Student: The target is a methyl-accepting transducer domain-containing protein from Richelia, possibly just one domain: MGIKIIEATRGKSRQSTCIIIDEVFQLADKSANSLKLIEHIAIRIQGETKSIMTVIEEEKYQVNKGIKLAEEAQQSLDNIVGYTNNIDQLVYSISYGTLS

The starting design is a 90-residue minibinder: SSEEEEEVKEKLGEVLERANNLVFRKVRNQENPELREEYIELVKEIAEAESPEEIIVALAEALAIAAEEEDDEEARELLKEMIELLRKLA

Structure prediction before any mutation:
């Protein structure tokens, strides 16, 4: 099923958009036989669009890779904070004579 | 007439190509990630479409989003032209 036509809008006032898209859907359905005559244009548009999908997928891969690197950096920072806290506790113990 | 219908179909094809090019630019340049994802979903629907009708509807939705959410005048004009041409074919 390739048609998801009157989907819910995404938190904006999309009532006029839904009305317009419903009209386009009705008109396209009524025009279906006439539209078969332009199938060659539809195929060309699909071809152009599939090459863009490849670019989008490559971009998503790079973004996910960046997210993984950022997570690794955060873990390293968390480790550093832990070491700093341990050092602070040791310094406090030494300064206030808890070595006995 | 048959000649008028052929002219309408030819103009519709041109409008669809221009709409598709606009959608490509939106995917490429959109800085709002939620809007960009909406355009990407519509690009996927176009790639997976099984009929010209499905492509037309997906492009119309993309134009409507650009017109409404970004106040894109080119998208608004393309959508109006698409609807006029479809009315002539219906």
């Amino acid at each position: 099923m390739g048609i998801k036509i009157i989907e819910a809008t995404r938190g904006k006032s999309r009532q006029s958009t839904c009305i317009i898209i419903d009209e386009v859907f009705q008109l396209a359905d009524k025009s279906a036989n006439s539209l078969k005559l332009i199938e060659h244009i539809a195929i060309r548009i699909q071809g152009e669009t599939k090459s863009i999908m490849t670019v989008i997928e490559e971009e998503k891969y790079q973004v996910n890779k960046g997210i993984k690197l950022a997570e690794e950096a955060q873990q390293s920072l968390d480790n550093i904070v832990g070491y700093t806290n341990n050092i602070d506790q040791l310094v406090y113990s030494i300064s206030y004579g808890t070595l006995s | 007439s048959s000649e008028e219908e052929e002219e309408v179909k030819e103009k519709l094809g041109e409008v669809l190509e221009r709409a598709n090019n606009l959608v490509f630019r939106k995917v490429r340049n959109q800085e709002n990630p939620e809007l960009r994802e909406e355009y990407i979903e519509l690009v996927k629907e176009i790639a997976e479409a099984e009929s010209p009708e499905e492509i037309i509807v997906a492009l119309a939705e993309a134009l409507a989003i650009a017109a409404e959410e970004e106040d894109d005048e080119e998208a608004r004009e393309l959508l109006k032209e698409m609807i006029e041409l479809l009315r002539k074919l219906a």

How does it sit?

Tutor: Its four helices meet a largely helical target surface. They cover hydrophobic target residues such as Val24, Leu35, Ile38 and Ile45, and form salt bridges with others, including Arg14 and Arg44. All structures and binding effects here are computed, not measured. This design is our reference until another beats it.

Student: Can I make G13E and E69Q without losing binding?

Tutor: No, predicted binding drops. Binder Gly13 only grazes target Ile41, while binder Glu69 forms a salt bridge with target Arg14. One mutation adds bulk and charge, the other removes charge, but no reliable pose emerges to show which matters.

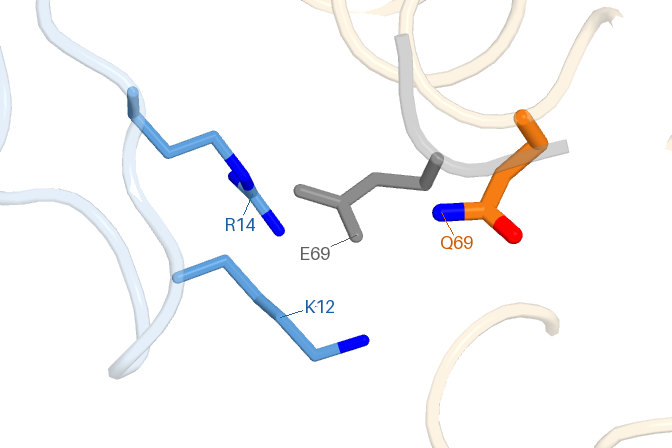
E69Q overlaid on the earlier pose near target Lys12 and Arg14, with the old side chain gray, the new one orange and target residues blue. Here and below, any dashes link polar atoms that lie close in one sampled model; the discussion ignores those that don't recur across predictions.

Student: Is the R36Y, E38W design worse than the reference?

Tutor: No, it is predicted to be equivalent. In helix 2, the binder gives up salt bridges to target Glu59, Arg10 and Arg14. Instead, its Tyr36 hydrogen-bonds to target Lys60, and its Trp38 lies against target Thr9 and Lys12. Binder Arg28 takes over Glu59, which may help compensate.

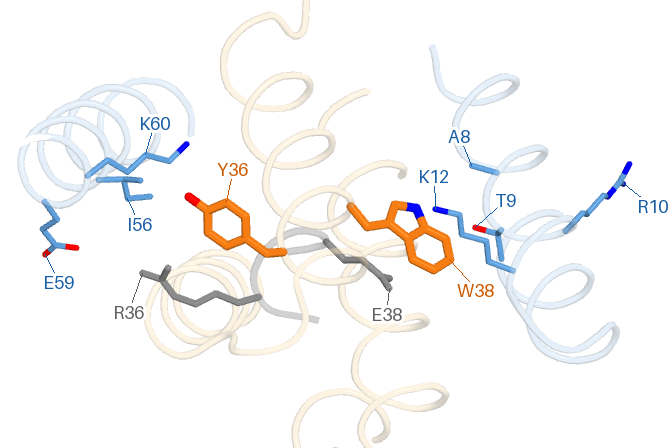
R36Y and E38W with target Thr9, Arg10, Lys12, Glu59 and Lys60.

Student: Tell me whether G13L, I55V and A90S together gain or lose affinity.

Tutor: They lose predicted affinity, and placement is uncertain. Valine shortens binder Ile55, which rests on target Ala42 and Gln46, and serine adds a hydroxyl beside target Ser31. Binder Gly13 is enlarged again, so crowding is a possible, unproven cause.

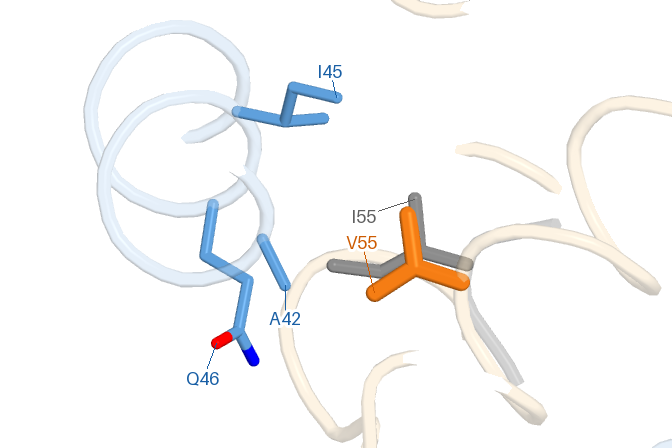
I55V with target Ala42, Ile45 and Gln46.

Student: Is F24W with A49E a downgrade?

Tutor: Yes, a predicted downgrade. Binder Phe24 lies against target Glu48, Thr49 and Ile52, and the backbone of binder Ala49, in a loop, hydrogen-bonds to target Gln46. Either larger side chain might fit poorly, but the model settles on no convincing arrangement.

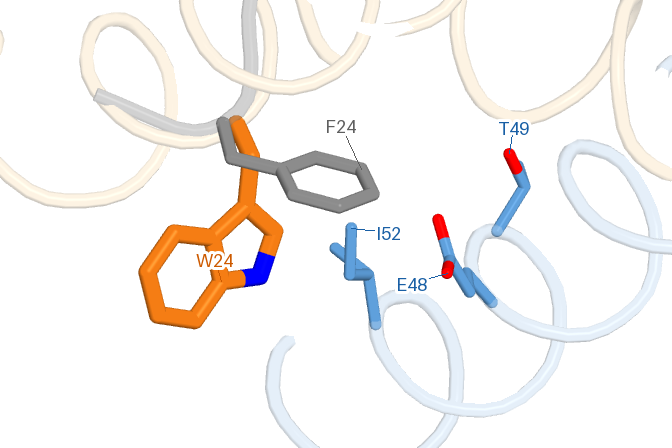
F24W with target Glu48, Thr49 and Ile52.

Student: Does the A47K, E61S, R87Q design retain less affinity?

Tutor: No, it should retain about the same, by prediction. Binder Lys47 keeps the backbone hydrogen bond to target Gln46 and reaches target Met53. The binder's Ser61 still touches target Ile21, and its Gln87 keeps target Leu27 but loses the salt bridge to Glu23. That bridge seems dispensable in this combination.

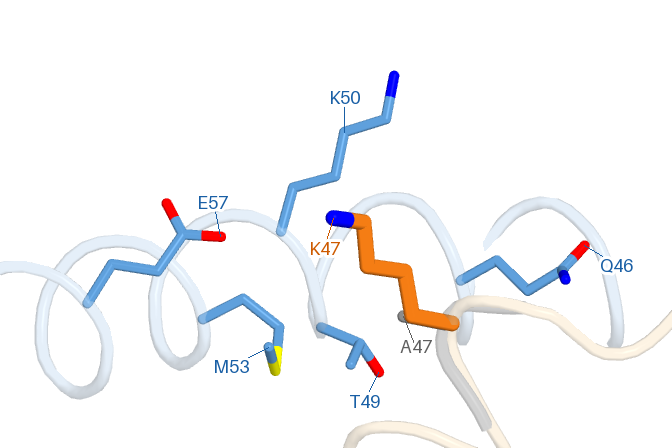
A47K with target Gln46, Thr49, Lys50, Met53 and Glu57.

Student: Can I introduce E61K and R87K without sacrificing binding?

Tutor: Yes, predicted binding holds steady. Binder Lys87, like arginine, offers a positive tip to target Glu23 and a hydrocarbon stem to Leu27. Binder position 61 touches target Ile21 even with its charge reversed, suggesting that charge matters little there.

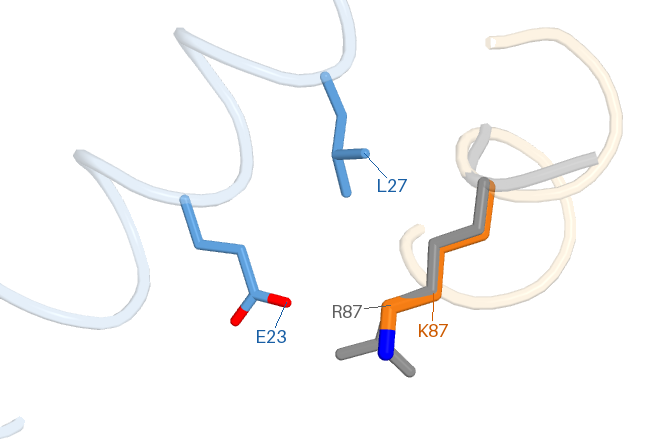
R87K with target Glu23 and Leu27.

Student: Does the A47V, P52V design bind worse?

Tutor: No, it is predicted to bind better and becomes the reference. Binder Val47 preserves the backbone bond to target Gln46 and adds contact with Thr49 and Lys50. In helix 3, binder Val52 keeps proline's target partners, Leu35 and Ala42, and adds Ile38 and Glu39. The branched side chains plausibly fill the interface better, though their contributions cannot be separated.

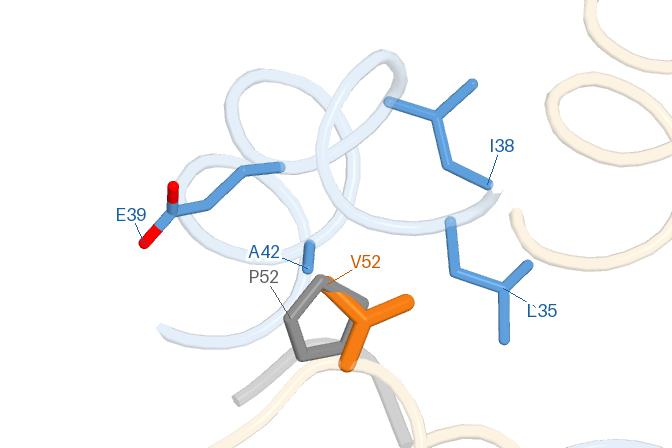
P52V with target Leu35, Ile38, Glu39 and Ala42.

Student: Do F24H and E45D gain or lose affinity?

Tutor: They gain predicted affinity, and both carry forward. In the valine-bearing reference, binder Phe24 touches only target Ile52. Histidine also reaches target Glu48 and hydrogen-bonds to Thr49, so a polar ring seems suited to this mixed patch. Binder position 45 goes from brushing target Ile5 to forming a salt bridge with Lys4, which may also help.

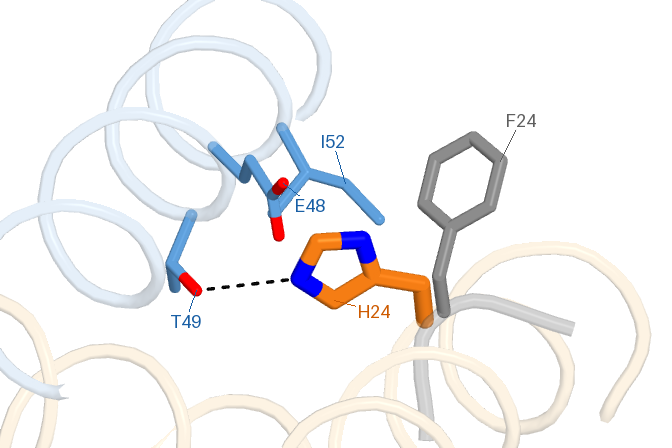
F24H with target Glu48, Thr49 and Ile52.

Student: Should I consider A60Y with A90S a downgrade?

Tutor: Yes, a large one in the prediction. Binder Ala60 sits against target Val24. Tyrosine spreads onto target Ile20 and Ile21 too, while binder Leu79 loses Ile20. Binder Ser90 keeps the backbone bond to target Ser31. The ring may therefore be disrupting existing packing, despite its extra contacts.

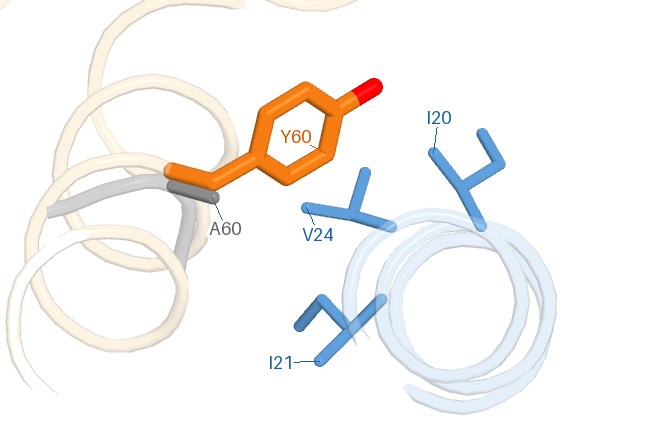
A60Y with target Ile20, Ile21 and Val24.

Student: Do E54Q and E69D leave less affinity?

Tutor: No, computed affinity is about the same. Binder position 54 trades a glancing contact with target Lys4 for packing against Met1. The shorter binder Asp69 loses its packing against target Arg14 but remains negative and keeps the salt bridge.

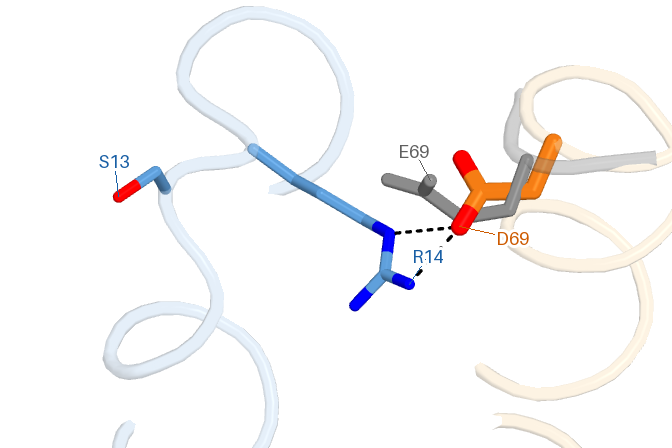
E69D with target Ser13 and Arg14.

Student: Can I use E5K and E61H without weakening binding?

Tutor: Yes, modelled binding stays level. Binder Glu5 hydrogen-bonds to target Ser34, whereas lysine finds no stable partner. Binder His61 keeps target Ile21 and adds a hydrogen bond to Ser13. The changes may offset each other, or both may be minor.

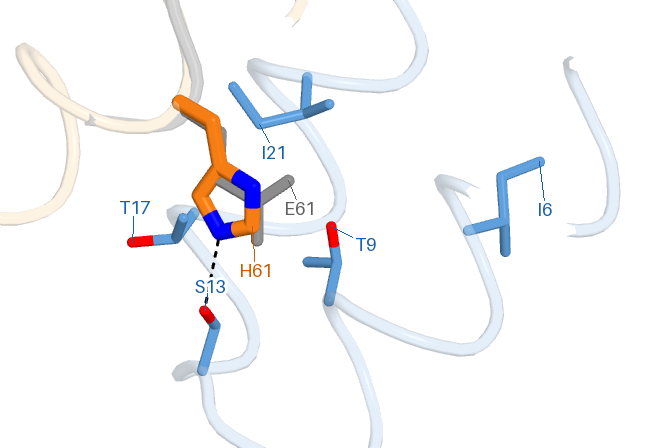
E61H with target Ile6, Thr9, Ser13, Thr17 and Ile21.

Student: Is the E17V, L79H, L89Y design worse than the reference?

Tutor: Yes, it is predicted to be worse. Binder Val17 still touches target Arg44 but cannot form glutamate's salt bridge. Binder His79 puts a polar ring against target Ile20 and Ser16. Binder Tyr89 extends beyond target Ser34 to Leu27 and Leu35, and hydrogen-bonds to Ser34's backbone. The whole binder shifts, making blame hard to assign.

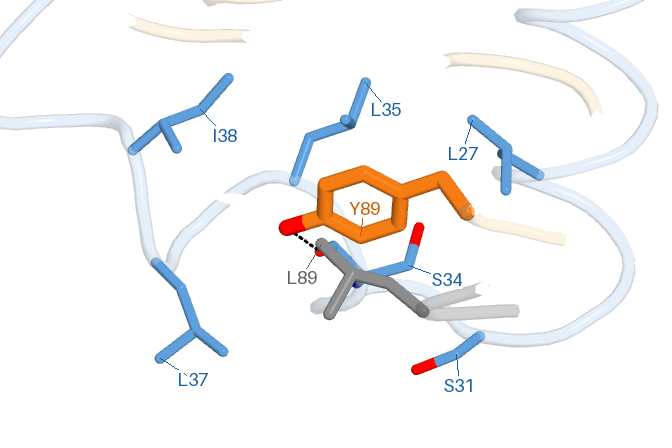
L89Y with target Leu27, Ser31, Ser34 and Leu35.

Student: Do L16H, E53D and L86I gain or lose affinity?

Tutor: They lose a great deal of predicted affinity. In the reference, binder Leu16 skims target Ile38 and Ile45, binder Glu53 lies along target Ala28, Ala32 and Leu35, and binder Leu86 meets target Leu27 and Leu35. Added polarity, shorter reach or altered branching could each spoil this hydrophobic fit, but there is no trustworthy pose to inspect.

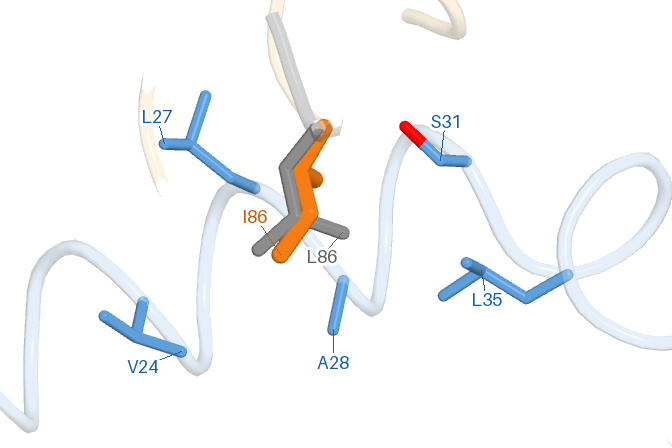
L86I with target Val24, Leu27, Ala28, Ser31 and Leu35.

Student: Would K9R with E53Q count as a downgrade?

Tutor: Yes, a steep predicted downgrade, with the binder repositioned. Binder Lys9 touches target Ser34, Leu37 and Ile38, but arginine keeps only Leu37. Binder Gln53 loses target Ala28 and Ala32 and scarcely reaches Leu35. Both replacements of Glu53 accompany large losses, hinting that its length and charge matter, although neither comes alone.

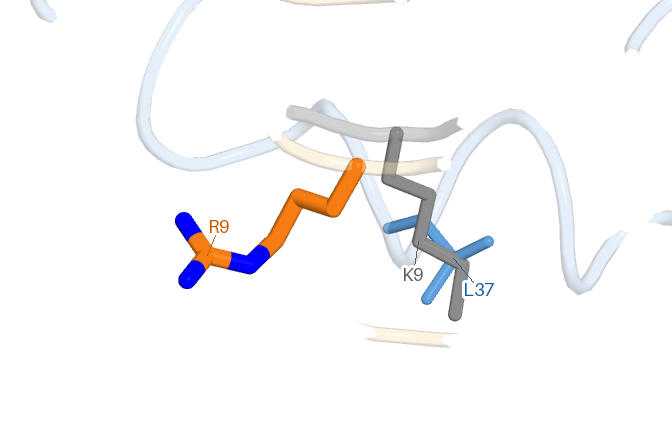
K9R beside target Leu37, with the old binder overlaid on the new pose.

Student: Does V47Y with A90S retain less affinity?

Tutor: No, expected affinity is about equal. Binder Tyr47 keeps valine's contacts and adds target Met53, while binder Val43 and Ile46 lose target Thr49, perhaps an even trade. Binder Ser90 keeps its backbone bond and touches target Lys30. Its tolerance here points suspicion at the mutations that accompanied it earlier.

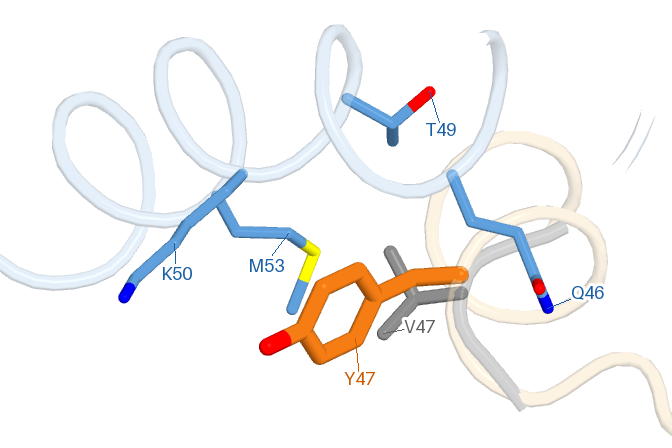
V47Y with target Gln46, Thr49, Lys50 and Met53.

Student: Can I combine K9A, N20S and E61A without losing binding?

Tutor: Yes, predicted binding improves, making this the reference. Binder Ala9 keeps only target Leu37, binder Ser20 keeps target Ile45 but loses the hydrogen bond to Thr49, and binder Ala61 still meets target Ile21. Those contacts alone don't explain the gain. Smaller side chains may let helix 1 settle better: binder Glu5 now packs against target Ser34 and Leu37, while binder Glu17 gains target Ile41 and is no longer near the like-charged Glu48.

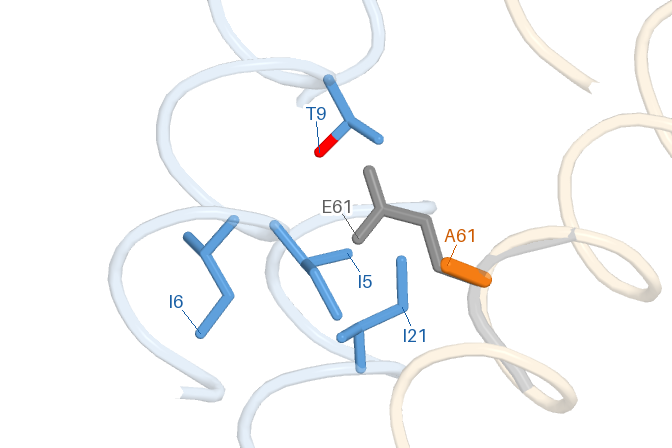
E61A with target Ile5, Ile6, Thr9 and Ile21.

Student: Which design is best overall?

Tutor: The one carrying K9A, N20S, F24H, E45D, A47V, P52V and E61A. It is predicted to bind far better than the start, with a confidently modelled interface: SSEEEEEVAEKLGEVLERASNLVHRKVRNQENPELREEYIELVKDIVEAESVEEIIVALAAALAIAAEEEDDEEARELLKEMIELLRKLA

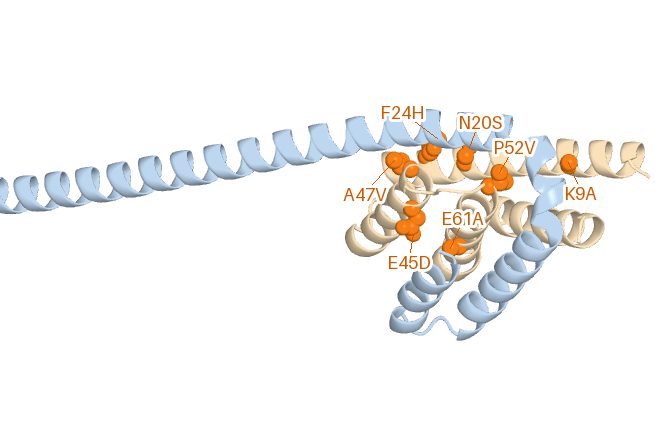
The final complex, with the target pale blue, the binder pale orange and side chains changed from the start as orange spheres.

Student: What does this target want from a binder?

Tutor: The predictions favor close hydrophobic packing with selected polar partners, though the evidence comes from combined mutations. On the binder, that means valine at 52 against target Leu35 and Ala42, valine or tyrosine at 47 beside target Thr49 and Lys50, and histidine at 24 bonding to Thr49. Small residues suit binder positions 9 and 20 in combination, while 61 accepts varied chemistry.

They also favor keeping the binder's Glu53, Ile55, Leu79 and Leu86 against the target's helices, its backbone bonds to target Gln46 and Ser31, and acidic residues at binder 17 and 69 facing target Arg44 and Arg14. Be wary of enlarging binder Gly13 or Ala60, replacing Glu53, or placing tryptophan at 24 or arginine at 9. Extra contacts do not reliably improve predicted binding, especially when existing packing is displaced.